# Mutating an antibody Fv against a Bosea DUF6894 protein

The target was a DUF6894 domain-containing protein from an unclassified Bosea.

Target sequence: MPHYFFMTRAGAAVSDGIDPVELPDDGTALAEAIRSLGEMAKDELPLGVREISVTVRTAQGKTIYDARLAISVTSRSD

Starting Fv, with heavy (HC) and light (LC) chains each numbered sequentially: VH: QVQLVQSGPEVKKPGTSMKISCKASGFTSTNILIQWVRQARGQRLEWIGWIDTDDGSTNYAQKFQERVTITRDMSTSTAYMELSSLRSEDTAVYYCAADDLSEDPSDYWGQGTLVTVSS VL: DIQMTQSPSSLSASVGDRVTITCRASQSIGGALNWYQQKPGRAPKLLIYAASILQSGVPSRFSGSGSGTDFTLTISSLQPEDFATYYCQQLEKDTVTFGQGTKLEIK

Modelled complex:
Amino acid sequence: MPHYFFMTRAGAAVSDGIDPVELPDDGTALAEAIRSLGEMAKDELPLGVREISVTVRTAQGKTIYDARLAISVTSRSD
Amino acid sequence: QVQLVQSGPEVKKPGTSMKISCKASGFTSTNILIQWVRQARGQRLEWIGWIDTDDGSTNYAQKFQERVTITRDMSTSTAYMELSSLRSEDTAVYYCAADDLSEDPSDYWGQGTLVTVSS
Amino acid sequence: DIQMTQSPSSLSASVGDRVTITCRASQSIGGALNWYQQKPGRAPKLLIYAASILQSGVPSRFSGSGSGTDFTLTISSLQPEDFATYYCQQLEKDTVTFGQGTKLEIK
Repeated sequence: MPHYFFMTRAGAAVSDGIDPVELPDDGTALAEAIRSLGEMAKDELPLGVREISVTVRTAQGKTIYDARLAISVTSRSD
Repeated sequence: QVQLVQSGPEVKKPGTSMKISCKASGFTSTNILIQWVRQARGQRLEWIGWIDTDDGSTNYAQKFQERVTITRDMSTSTAYMELSSLRSEDTAVYYCAADDLSEDPSDYWGQGTLVTVSS
Repeated sequence: DIQMTQSPSSLSASVGDRVTITCRASQSIGGALNWYQQKPGRAPKLLIYAASILQSGVPSRFSGSGSGTDFTLTISSLQPEDFATYYCQQLEKDTVTFGQGTKLEIK
């Protein structure tokens, strides 16, 4: 079963590189990246982080997905 | 039964270009990464870049970014590496290596191509 | 750029010895590290990928460990066919960098 590397970013915080994760295929790796974005969003967006991302690489080092989630907040005064 | 066969040795003058081929056979997948590595006599291995033969995307080492082009021809299962503005420092053995991106790393290498750059 | 520094640059050992070769990255690469063996005049041979996973067909006397910046290749009982140059290779951030190599000579 192939191995994938996940790198995460939440504001200035970047993971150093994560131990490889054994997953059956690229589609499963993408689903895991998206799930990780959701988990980070719950924790980080309330703290003022406005953009989070997950990068997925194959065991050969190729970046296959770069998933990003961004939020914008506008104050309305009337 | 996977095999990578590279084109033969070349002797080039400084300032010219060279282009090496790497023909891949025996793969059961089309999602193949071909990378290029060189080694001058007595020196370390040096990565040049790769191409994903399925989507054609490339990535090059910064040192070679302005001089290298890696391409592929799907109809012949062949990847090419072209290096321009050759210098004597480019004298090396050039290897191609292949990996199936749908699996963990495999270890398929071409036989190497000696390129000699001299006046 | 991530620089990879191997230690030692060369060593001599006897058949049956335990041999340790190290590789240090200038910044964290997680587990994105390979080990290669190369004999004179031949293409490199992949031994270890993802820091610790043994490639198919590689003898179990080879092992890899480490993560982050410090990595180790170990040969538990050196055999005559193990004389070669060993390279580490990092694969983090879409770039690839080899270490300078460690030449292992058999006494």

Binding was never measured, and all structures and outcomes here are computational predictions.

Candidate 1. HC aspartate 55 to glycine was predicted to be tolerated, with no real gain, and was not kept. The salt bridge to target Lys62 disappeared, as did the contact of LC Ala50 with target Pro20. A new salt bridge between LC Glu92 and target Arg57 may have compensated.

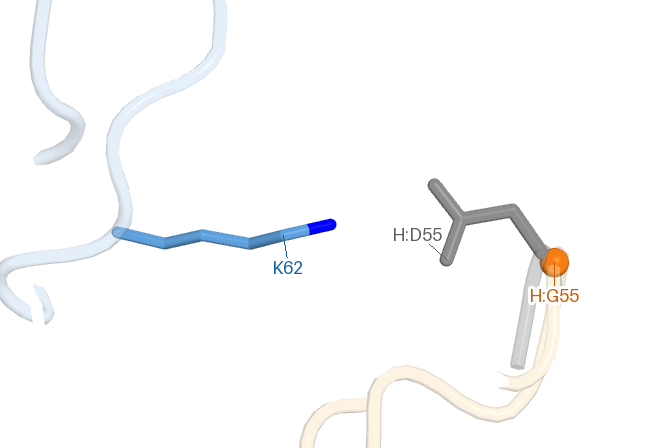
HC aspartate 55 to glycine, with the old side chain in gray, the new residue in orange and target Lys62 in blue. These views use one predicted model apiece and draw its polar contacts as dashes; only those that persist from model to model count as bonds in the text.

Candidate 2. HC aspartate 104 to serine was predicted to improve binding and gave a new incumbent. The aspartate had rested against target Pro2 and hydrogen-bonded to His3, whereas serine only grazed that region. Other contacts shifted both ways: LC Gly31 gained a backbone hydrogen bond with target Gly17, for instance, while LC Asp94 lost its bond to the backbone of target Thr63. A smaller, neutral residue may have let the Fv settle more favorably.

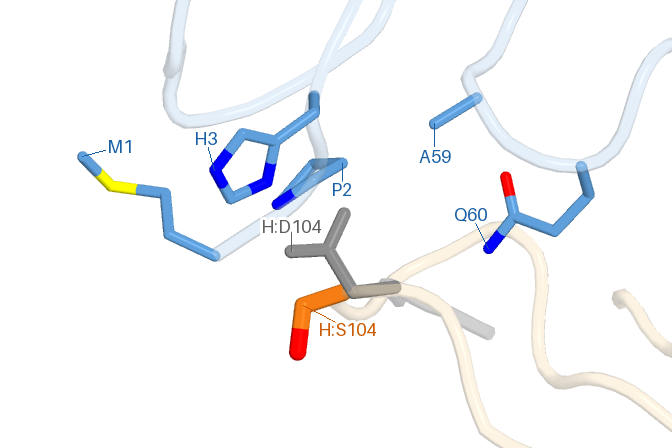
HC aspartate 104 to serine, with target Met1, Pro2, His3 and Gln60.

Candidate 3. HC leucine 101 to threonine, with LC serine 28 to glycine, scored far below the incumbent and was dropped. The leucine had lain against target Gln60, and the serine had hydrogen-bonded to target Asp16. The mutant could not be placed reliably on the target, and neither mutation could be blamed alone.

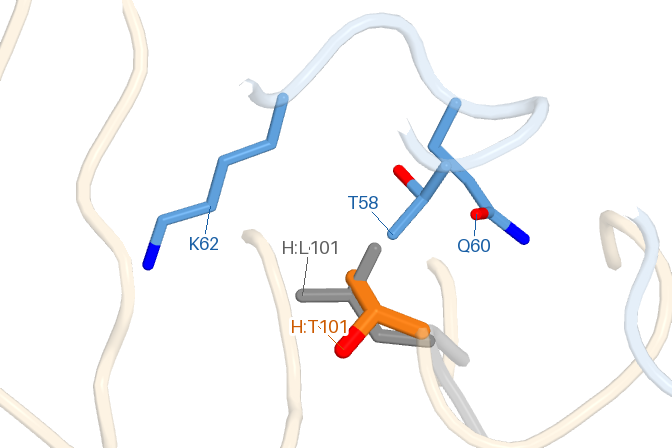
HC leucine 101 to threonine, with target Thr58, Gln60 and Lys62.

Candidate 4. LC aspartate 94 to isoleucine was predicted to impair binding and was set aside. Aspartate had formed a salt bridge with target Arg57 and a hydrogen bond with Thr63. A hydrocarbon side chain can supply neither, and isoleucine found no lasting contact instead, which probably explained the decline. LC Lys93 also lost its salt bridge to target Asp16.

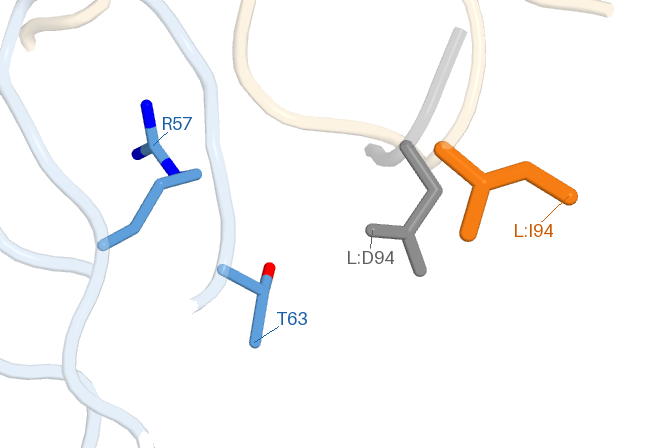
LC aspartate 94 to isoleucine, with target Arg57 and Thr63.

Candidate 5. HC serine 104 to tyrosine was predicted to be severely damaging, so serine stayed. Serine had skimmed the target's N-terminus, and with tyrosine no trustworthy complex emerged. Together with the preference for serine over aspartate, this suggested limited room here.

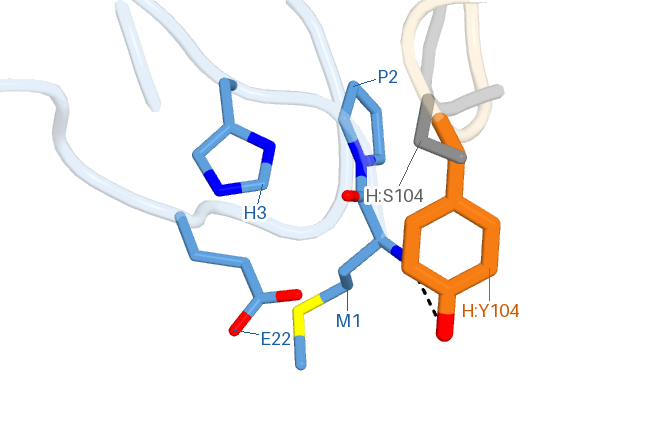
HC serine 104 to tyrosine, with target Met1, Pro2, His3 and Glu22.

Candidate 6. HC proline 105 to tyrosine scored below the incumbent and was discarded. Tyrosine kept proline's contact with target Ala59 and reached Gln60, but the backbone hydrogen bonds from HC Asp100 and HC Glu103 to that glutamine were lost. Proline restricts the backbone and may have held CDR-H3 in shape for those bonds.

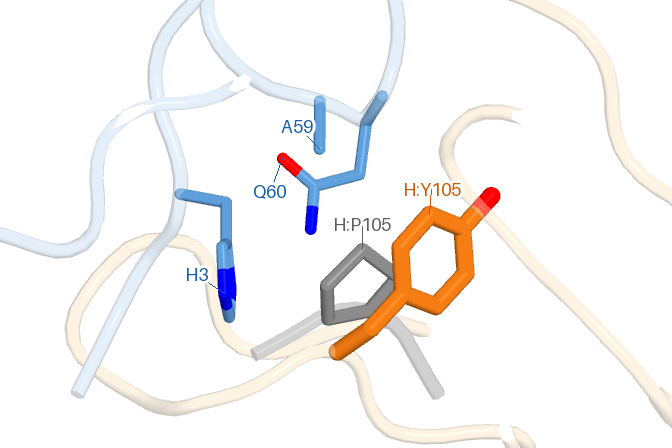
HC proline 105 to tyrosine, with target His3, Ala59 and Gln60.

Candidate 7. HC glutamate 103 to leucine and HC proline 105 to leucine were together predicted to impair binding greatly, and neither was retained. The glutamate's backbone had bonded to target Gln60, and the proline had met target Ala59. The new arrangement was too uncertain to interpret, although a disturbed loop was again plausible.

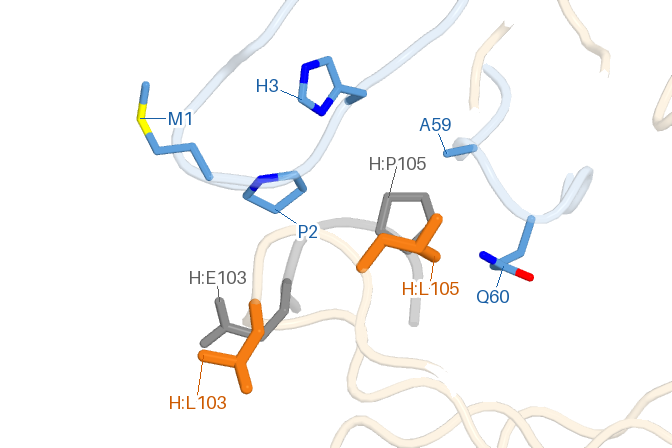
HC glutamate 103 to leucine and HC proline 105 to leucine, with target Met1, Ala59 and Gln60.

Candidate 8. With HC proline 105 to asparagine and LC lysine 93 to tryptophan, the Fv scored far below the incumbent, which stood. Proline had touched target Ala59, and lysine had paired with target Asp16, a salt bridge tryptophan cannot make. No dependable structure resulted, and the two effects could not be separated.

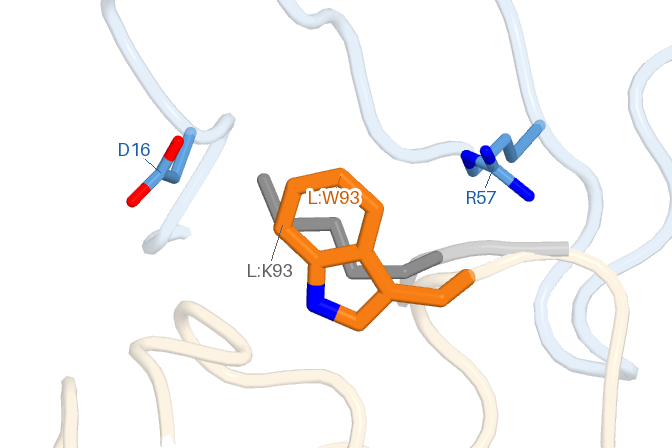
LC lysine 93 to tryptophan, with target Asp16 and Arg57.

Candidate 9. LC alanine 32 to methionine was predicted to be advantageous and was carried forward. Alanine had contacted only target Phe5, while methionine also reached Arg57. Its long, flexible side chain probably filled space between the aromatic ring and the arginine.

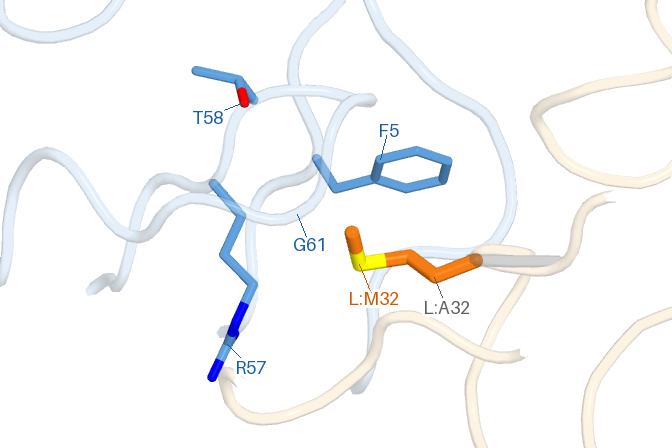
LC alanine 32 to methionine, with target Phe5 and Arg57.

Candidate 10. HC asparagine 31 to lysine, with LC leucine 91 to asparagine, scored above the incumbent and replaced it. Leucine had only brushed the target's Ala59–Gly61 loop; the new amide hydrogen-bonded to the backbone of Ala59 and Gln60 and lay against Gly61. The lysine made glancing contact with target Asp26, where its predecessor had no steady partner, and HC Glu103 gained a bond to the backbone of target Met1. Satisfying the loop's polar backbone looked useful, but neither mutation was tested alone.

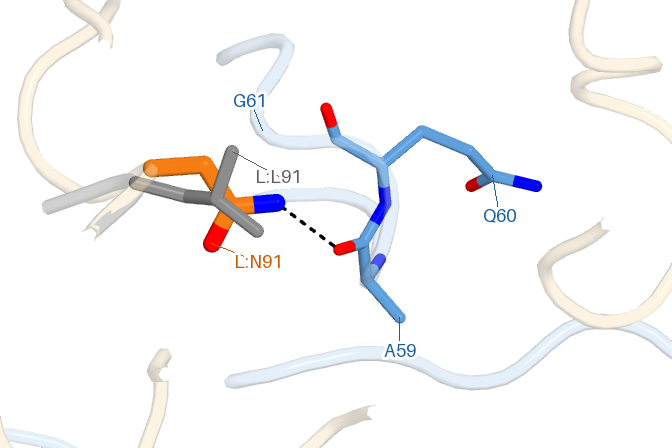
LC leucine 91 to asparagine, with target Ala59, Gln60 and Gly61.

Candidate 11. HC leucine 101 to methionine plus LC glutamate 92 to phenylalanine was predicted to improve binding, and both were kept. Methionine preserved the contacts with target Thr58 and Gln60 and added Lys62. Phenylalanine removed a negative charge close to target Asp16, settled against Met7 and Asp16, and bonded through its backbone to Arg57. LC Asp94 also gained contacts with target Gly61 and Thr63. Reduced repulsion and fuller packing could both have contributed.

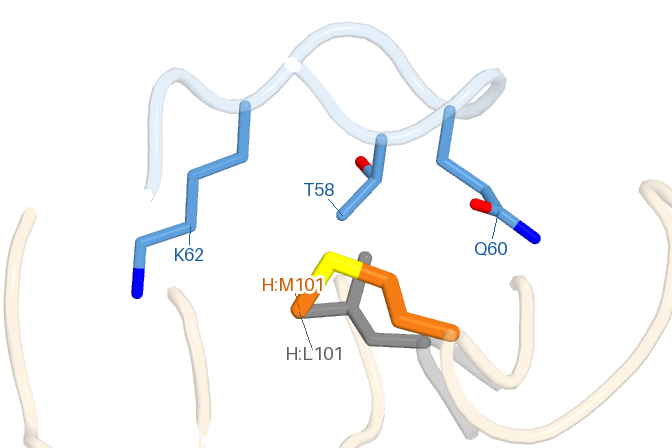
HC leucine 101 to methionine, with target Thr58, Gln60 and Lys62.

Candidate 12. LC phenylalanine 92 to leucine scored below the incumbent, so phenylalanine remained. Leucine leaned on target Arg57 but lost the backbone bond to it, along with the contacts to Met7 and Asp16. Both side chains are uncharged, so the ring's breadth apparently mattered in itself.

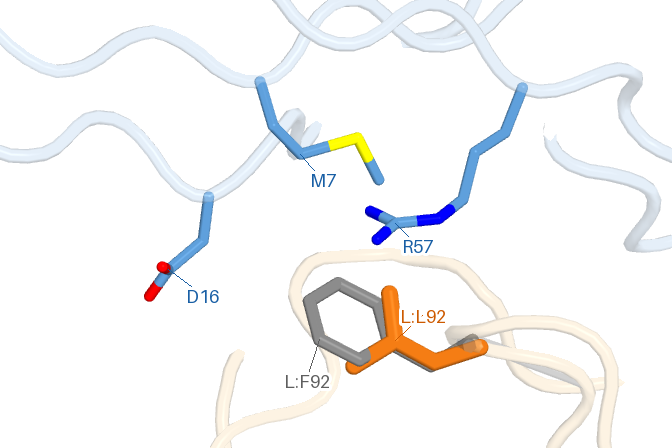
LC phenylalanine 92 to leucine, with target Met7, Asp16 and Arg57.

Candidate 13. HC glutamate 103 to aspartate scored about level with the incumbent and was not adopted. The shorter acid still bonded to the backbone of target Met1, and its own backbone still bonded to target Gln60. Either length seemed to serve.

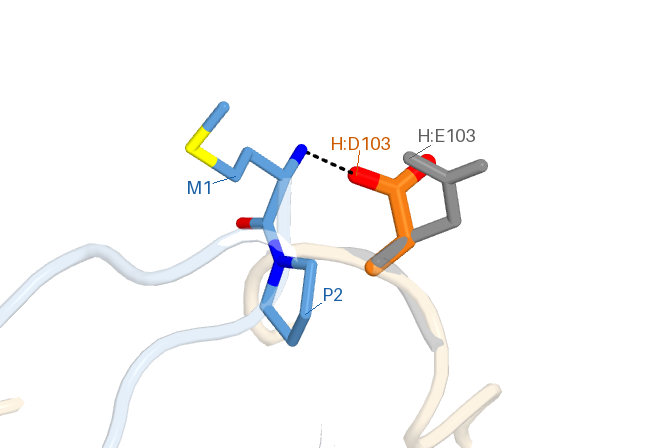
HC glutamate 103 to aspartate, with target Met1 and Pro2.

Candidate 14. HC methionine 101 to tyrosine, with LC aspartate 94 to serine, was predicted to be damaging and was rejected. Tyrosine touched the same target residues as methionine. Serine gave up aspartate's hydrogen bonds to target Gly61 and Thr63 and scarcely reached Arg57. That echoed the isoleucine result, although tyrosine may have shared responsibility.

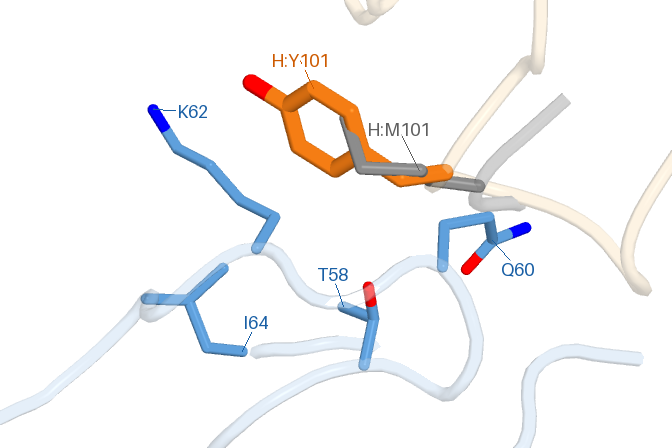
HC methionine 101 to tyrosine, with target Thr58, Gln60 and Lys62.

Candidate 15. HC serine 57 to threonine and LC glycine 30 to leucine were jointly predicted to impair binding, leaving the incumbent unchanged. Threonine maintained the hydrogen bond to target Lys62. Leucine added contact with target Met7 and Asp16, but LC Ser28 lost its bond to target Asp16, and LC Gly31 its bond to target Gly17. The added bulk may have displaced CDR-L1.

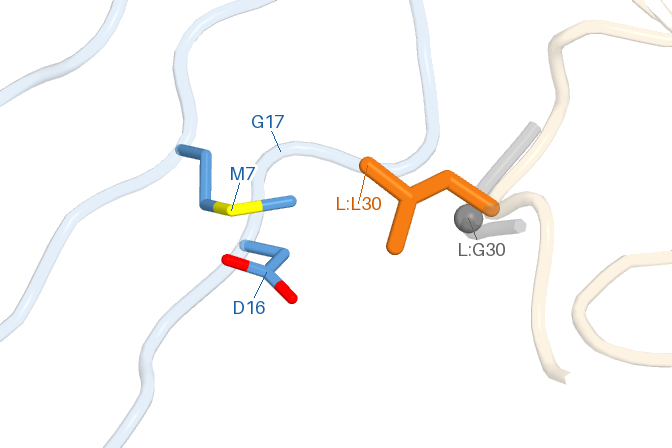
LC glycine 30 to leucine, with target Met7, Asp16 and Gly17.

Candidate 16. HC serine 102 to histidine, with LC methionine 32 to leucine, scored far below the incumbent and was not kept. Histidine, like serine, hardly met target Pro2. Leucine held target Phe5 but exchanged Met7 and Arg57 for Ala59. HC Lys31 lost the salt bridge it had by then formed with target Asp26 and approached the like-charged target Lys62. Leucine's shorter reach may have hurt, but its effect was not isolated.

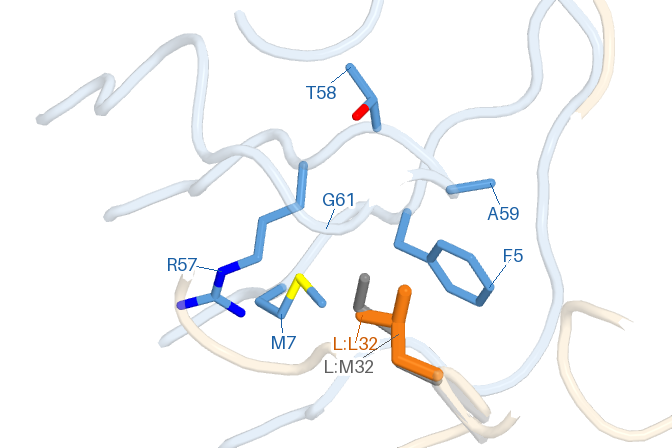
LC methionine 32 to leucine, with target Phe5, Met7, Arg57 and Ala59.

The best design was candidate 11, which scored far above the starting Fv. It carried HC Lys31, Met101 and Ser104, and LC Met32, Asn91 and Phe92.

Final sequence: VH: QVQLVQSGPEVKKPGTSMKISCKASGFTSTKILIQWVRQARGQRLEWIGWIDTDDGSTNYAQKFQERVTITRDMSTSTAYMELSSLRSEDTAVYYCAADDMSESPSDYWGQGTLVTVSS VL: DIQMTQSPSSLSASVGDRVTITCRASQSIGGMLNWYQQKPGRAPKLLIYAASILQSGVPSRFSGSGSGTDFTLTISSLQPEDFATYYCQQNFKDTVTFGQGTKLEIK

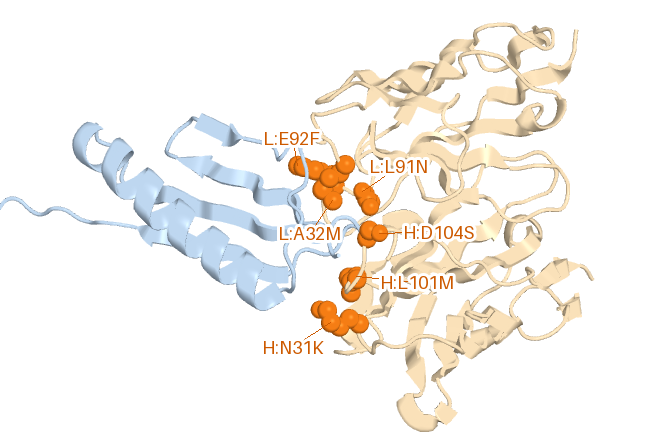
The final complex, with the target in pale blue, the Fv in pale orange and the mutated side chains as orange spheres.

Overall, the predictions favored a binder that surrounded the target's Ala59–Thr63 loop with polar partners: the CDR-H3 backbone at target Gln60, CDR-H2 acids at target Lys62 (though HC Asp55 was dispensable), and LC Asn91 and Asp94 along the loop's backbone. Around target Phe5, Met7 and Arg57, they favored a long, flexible nonpolar side chain at LC 32 and an aromatic ring at LC 92. CDR-H3 did best with a small residue at HC 104 and proline at HC 105, and accepted either acid at HC 103. HC Lys31, HC Met101 and LC Asn91 were supported only as members of pairs. The predictions argued against bulk at HC 104 and replacing HC Pro105 or LC Asp94, and more tentatively against enlarging LC Gly30 or placing an acid beside target Asp16.